A binder for this site on an OB-fold protein from Levilactobacillus faces a mixed chemical problem. The surface is mostly β-strand and rich in acidic side chains, but it also presents leucine, isoleucine and glycines that leave backbone exposed, so charged and nonpolar groups lie close together.

Target sequence: MSLDDFIGNPERYEGKNIKTSGTVSYIQRESDNNTMDYVVLNNSDDSAATVTEIEVEDMHDNHITEGDNITVEGGGLTQTVKLHGKTLKSDIIVDSVIVN

Starting sequence of the 90-residue minibinder: MSEAKARRRFQRFLERKSERFIRRFLASGSRRAEATTPARVTFGRRTFRAVLTLELVGRRFEARYRYEDERDDRPIPIPRELLRELLAAA

All structures and binding outcomes described here are computed, and none has been measured. The binder meets the target through its first helix and first strand. Each variant makes one swap in the binder and is compared with the working design, the best one up to that point.

## Variant 1: R9L

Binder Arg9, in the first helix, forms salt bridges with target Glu55 and Asp58, hydrogen-bonds to the backbone of Val94 and Asp95, and lies against Glu55, Ile93 and Asp95. With leucine here, computed binding goes up sharply, and R9L joins the working design.

Leu9 keeps the packing without the polar bonds. Binder Lys5 gains contact with target Glu55 and Asp95, including a backbone hydrogen bond to the latter, while binder Gly44 loses its bond to target Asn17. A compact nonpolar side chain probably suits the space beside Ile93 better than a partly buried charge.

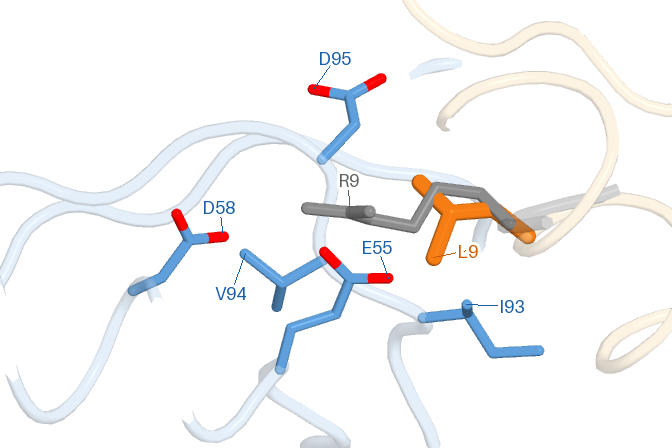
R9L with target Glu55, Asp58, Ile93, Val94 and Asp95; close-ups show the old side chain in gray, the new in orange and target residues in blue. Dashes in these pictures mark polar contacts in a single prediction; the text counts only contacts that most of the models share.

## Variant 2: K5N

One turn earlier, binder Lys5 pairs with target Asp58, bonds to the Asp95 backbone and rests against Glu55 and Asp95. The asparagine variant is predicted to bind far worse and is dropped. It cannot be placed reliably on the target, plausibly because asparagine lacks lysine's charge and reach.

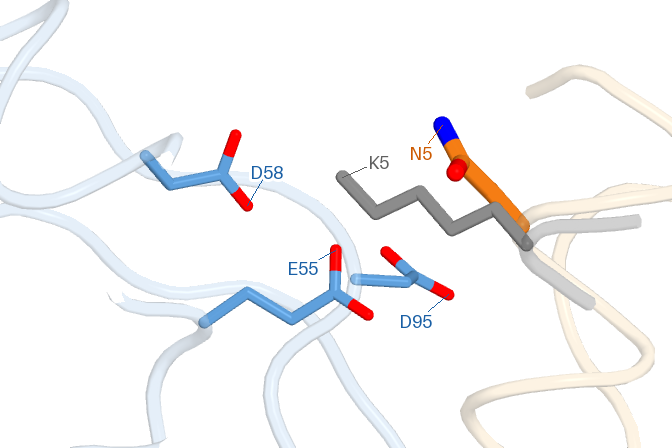
K5N laid onto the earlier design's pose, with target Glu55, Asp58 and Asp95.

## Variant 3: L9F

Phenylalanine replaces binder Leu9, which nestles among target Glu55, Ile93 and Asp95. Computed binding goes down steeply, so leucine stays. No dependable binding arrangement emerges. Nonpolar character alone seems insufficient, and the rigid ring may be too bulky.

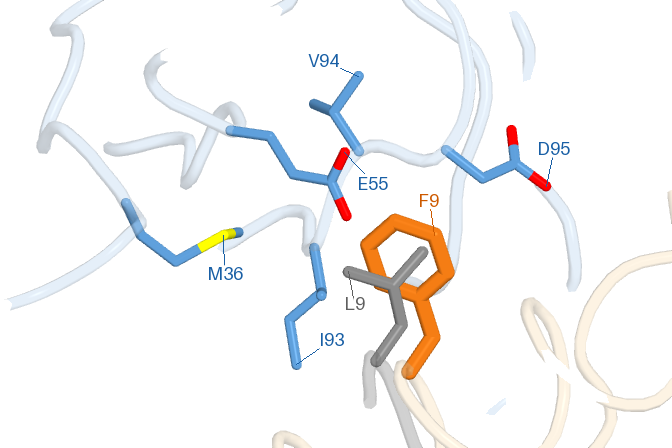
L9F with target Met36, Glu55, Ile93, Val94 and Asp95.

## Variant 4: F13K

Binder Phe13, in the first helix, covers target Gly15, Leu77 and Ile93. With lysine in its place, the design is predicted to bind much worse, and Phe13 is retained. The variant's position on the target is uncertain. A flexible, charged chain is probably a poor cover for this nonpolar patch.

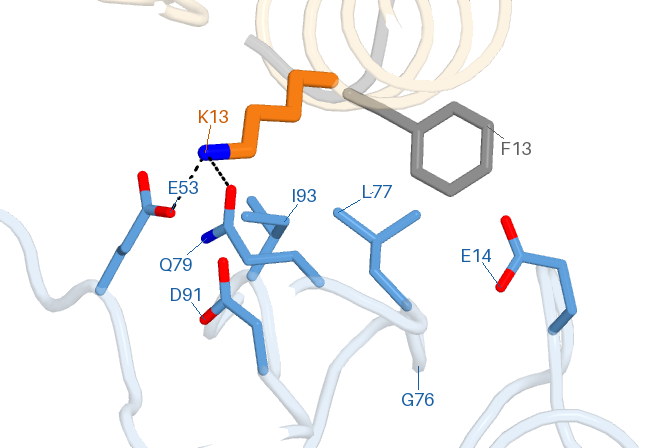
F13K with target Glu14, Glu53, Gly76, Leu77, Gln79, Asp91 and Ile93.

## Variant 5: L9K

This swap puts lysine in place of binder Leu9, against target Glu55, Ile93 and Asp95. Computed binding goes down, and the working design keeps leucine.

Lys9 preserves the packing and adds a salt bridge to Glu55 and a bond to the Val94 backbone. Binder Gly44 regains target Asn17, but binder Lys5 loses the contacts it gained with R9L. The pattern resembles that of Arg9, suggesting that a long cation here costs more than its polar bonds return.

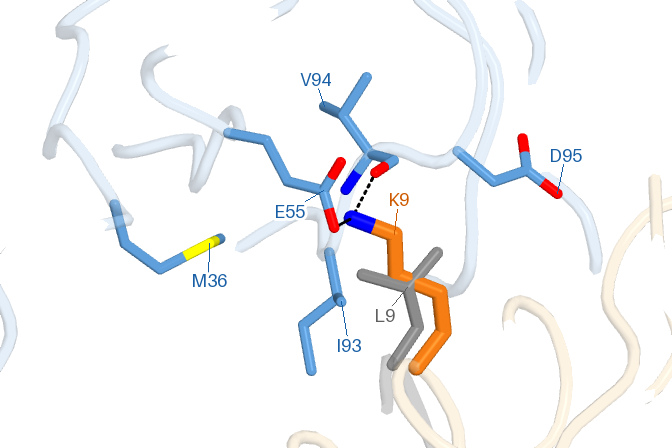
L9K with target Met36, Glu55, Ile93, Val94 and Asp95.

## Variant 6: F43R

In the first strand, binder Phe43 lies over target Gly74, Gly75, Ile93 and Asp95. Arginine is predicted to bind far worse and is not kept. The complex has no well-defined geometry. A flat ring can lie close against glycine backbone and isoleucine, a fit that a possible charge pair with Asp95 apparently cannot replace.

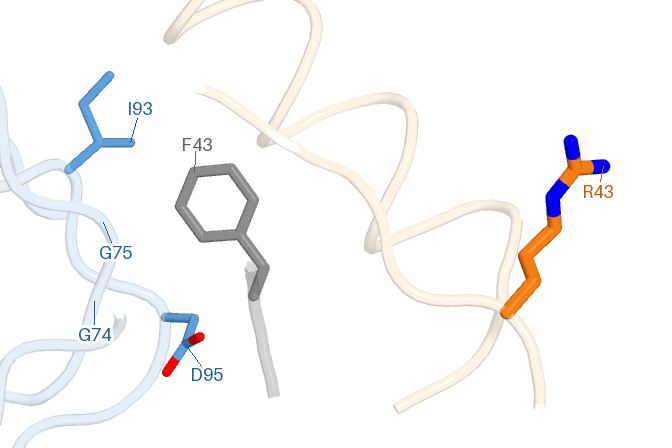
F43R laid onto the earlier design's pose, with target Gly74, Gly75, Ile93 and Asp95.

## Variant 7: V41A

Binder Val41, in the same strand, touches target Gly15. On trimming it to alanine, computed binding goes up, and the working design now carries R9L and V41A.

Ala41 still meets Gly15, and binder Phe13 gains contact with target Glu14. The smaller side chain may let the binder settle closer.

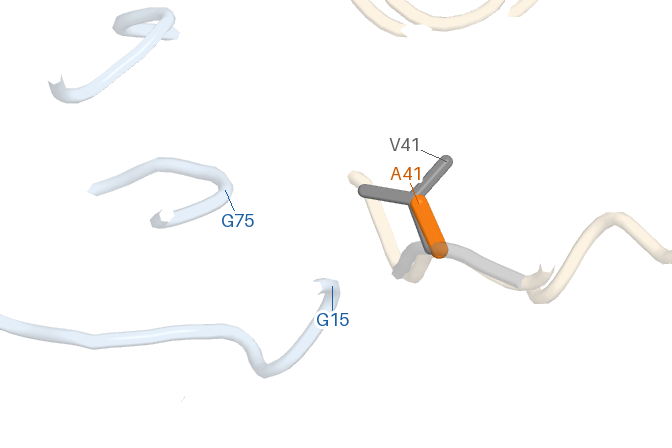
V41A with target Gly15 and Gly75.

## Variant 8: R46F

Binder Arg46, in the second strand, has no persistent contact with the target. Phenylalanine leaves computed binding essentially unchanged and is not adopted. The ring also stays clear of the target, which probably explains the indifference.

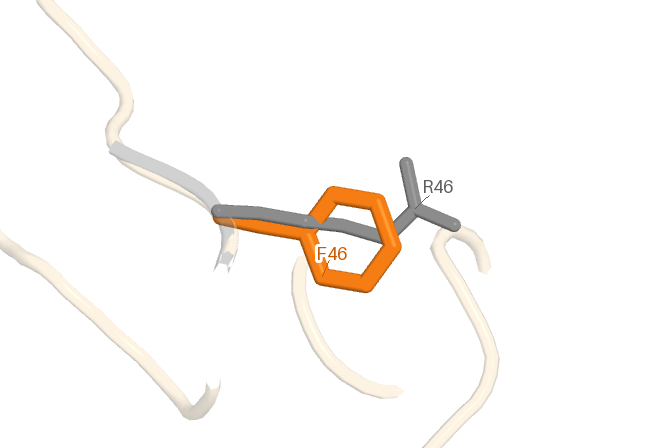
R46F, with no target residue near enough to draw.

## Variant 9: R12M

From the first helix, binder Arg12 forms salt bridges with target Glu30 and Glu53 and leans on Met36 and Ile93. The methionine variant is predicted to bind worse, so arginine remains.

Met12 holds no lasting contact, and the binder shifts on the target. Methionine has length but no charge, which suggests that the salt bridges help fix the helix in place.

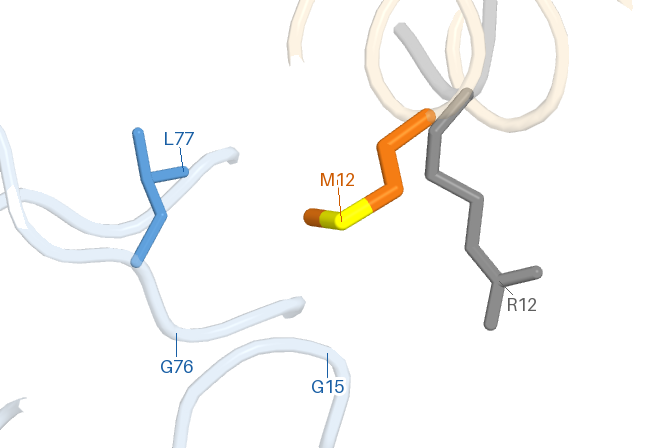
R12M, with the old binder laid onto the new pose, and target Gly15, Gly76 and Leu77.

## Variant 10: E19K

Binder Glu19, further along the helix, only grazes target Gln79. Reversing its charge makes little difference to computed binding, and the swap is set aside. Lys19 finds no regular partner, so added positive charge seems of little use without an acid to pair with.

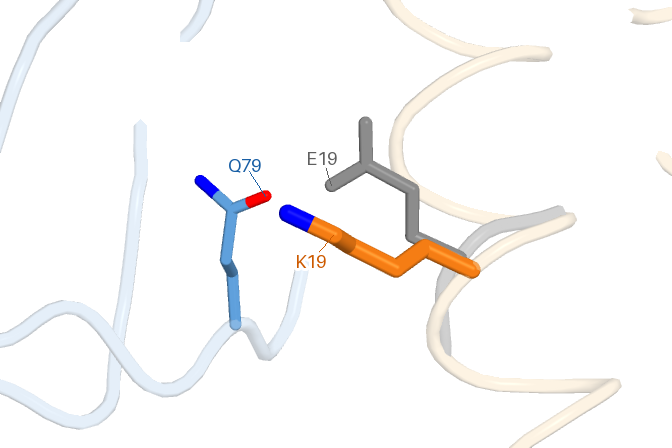
E19K with target Gln79.

## Variant 11: K5N

This swap recurs, now with Ala41 present, where binder Lys5 pairs with target Asp58 and both touches Asp95 and bonds to its backbone. Computed binding again goes down sharply, and lysine stays. The placement is once more unreliable, so V41A does not appear to relieve the dependence on Lys5.

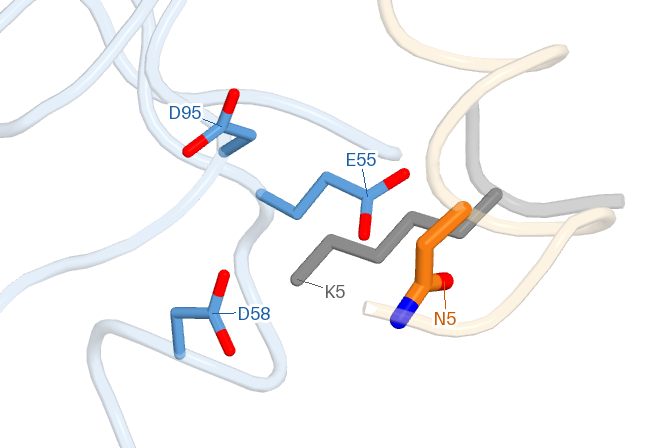
K5N laid onto the earlier design's pose, with target Glu55, Asp58 and Asp95.

## Variant 12: A41P

Proline replaces binder Ala41, next to target Gly15. The variant is predicted to bind much worse and is discarded.

Pro41 still touches Gly15, and binder Lys17 gains contacts with target Glu14, Leu77 and Thr78. However, binder Phe13 and Arg20 lose Glu14, and Arg20 loses its bond to the Thr78 backbone. These exchanges do not readily explain so large a drop. Proline may distort the strand just where binder Thr42 pairs with the Gly15 backbone.

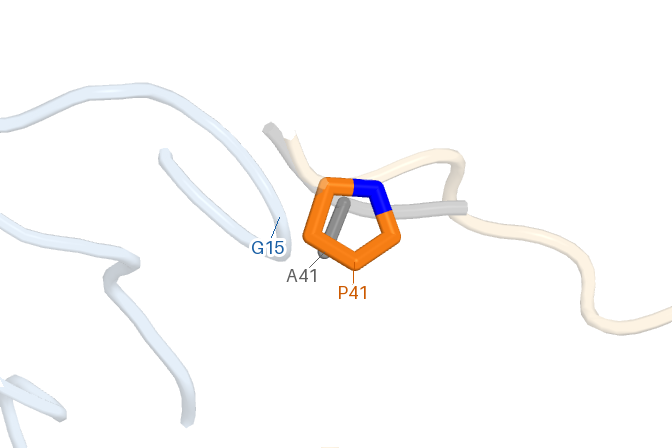
A41P with target Gly15.

## Variant 13: R8M

Binder Arg8, in the first helix, makes a salt bridge with target Glu55. With methionine, computed binding goes down, and Arg8 is kept. Met8 merely rests against Glu55, and binder Lys5 loses its packing against target Asp95. Nonpolar contact seems an inadequate substitute for the charge pair.

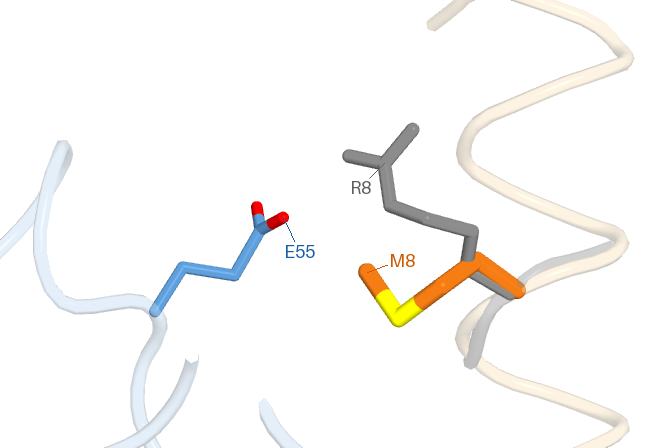
R8M with target Glu55.

## Variant 14: K5L

Leucine takes the place of binder Lys5, the partner of target Asp58 and Asp95. This variant is predicted to bind far worse and is not carried forward. No trustworthy complex is obtained. Since polar and nonpolar replacements fare alike, the long, positive side chain is probably what matters.

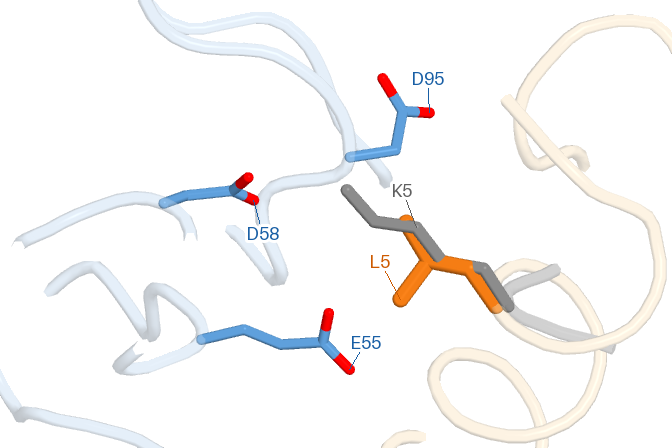
K5L laid onto the earlier design's pose, with target Glu55, Asp58 and Asp95.

## Variant 15: R20T

Late in the first helix, binder Arg20 pairs with target Glu14 and lies along Thr78, bonding to its side chain and backbone. Computed binding holds about level with threonine, and the working design is unchanged.

Thr20 keeps only the bond to the Thr78 backbone. Binder Lys5 loses target Asp95, and binder Phe13 loses target Glu14. Arg20's contacts evidently add little overall, perhaps because water competes for them at the interface edge.

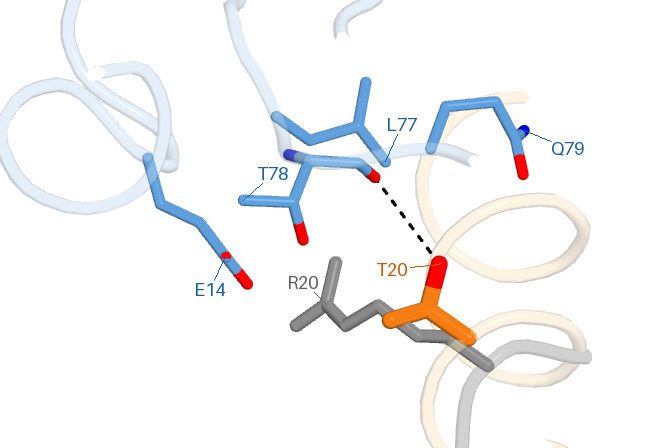
R20T with target Glu14, Leu77, Thr78 and Gln79.

## Variant 16: R20Y

Tyrosine now replaces binder Arg20, beside target Glu14 and Thr78. The variant is predicted to bind about equally well and is not taken up. Tyr20 trades the polar bonds for packing against target Thr78 and Gln79, consistent with a tolerant position.

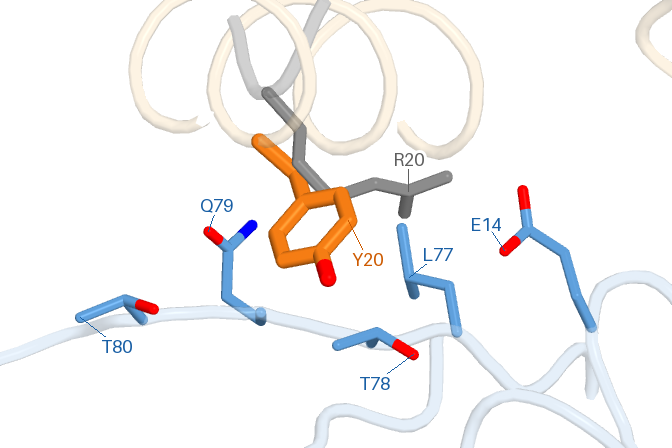
R20Y with target Glu14, Leu77, Thr78, Gln79 and Thr80.

## Variant 17: R12S

Serine replaces binder Arg12, which spans target Glu30, Glu53, Met36 and Ile93. Computed binding goes down by a wide margin, so arginine stays.

Ser12 touches only Ile93. Binder Leu9 picks up target Met36, while binder Lys5 loses its packing against target Asp95. Serine gives up length as well as charge, which may explain a larger loss than with methionine.

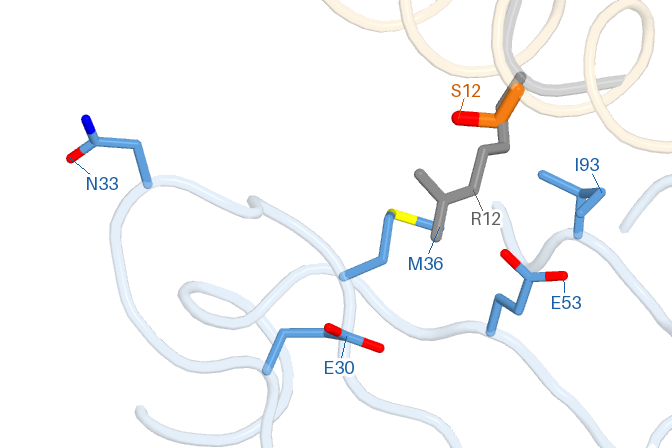
R12S with target Glu30, Asn33, Met36, Glu53 and Ile93.

## What the target wants

The best design overall is variant 7, with R9L and V41A. It has a confidently modelled interface and is predicted to bind far better than the start.

Final sequence: MSEAKARRLFQRFLERKSERFIRRFLASGSRRAEATTPARATFGRRTFRAVLTLELVGRRFEARYRYEDERDDRPIPIPRELLRELLAAA

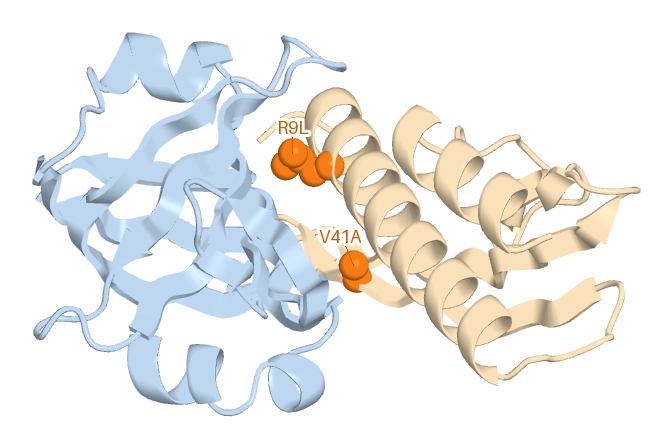
The final complex, with the target in pale blue, the binder in pale orange and side chains that differ from the start as orange spheres.

The predictions favor a nonpolar center around target Ile93: leucine at binder position 9, and phenylalanine at 13 and 43 to cover target Leu77 and the neighboring glycines. Around it they favor long, positive side chains with specific partners: binder Lys5 for target Asp58 and Asp95, Arg8 for Glu55, and Arg12 for Glu30 and Glu53. Binder position 41 does best with a small alanine against target Gly15. Binder Arg16 and Thr42 also contact the target but are untested, while positions 19, 20 and 46 tolerate the swaps tried.

The predictions argue against positive charge at binder positions 9, 13 and 43, a bulky ring at 9, neutral side chains at 5, 8 and 12, and proline at 41.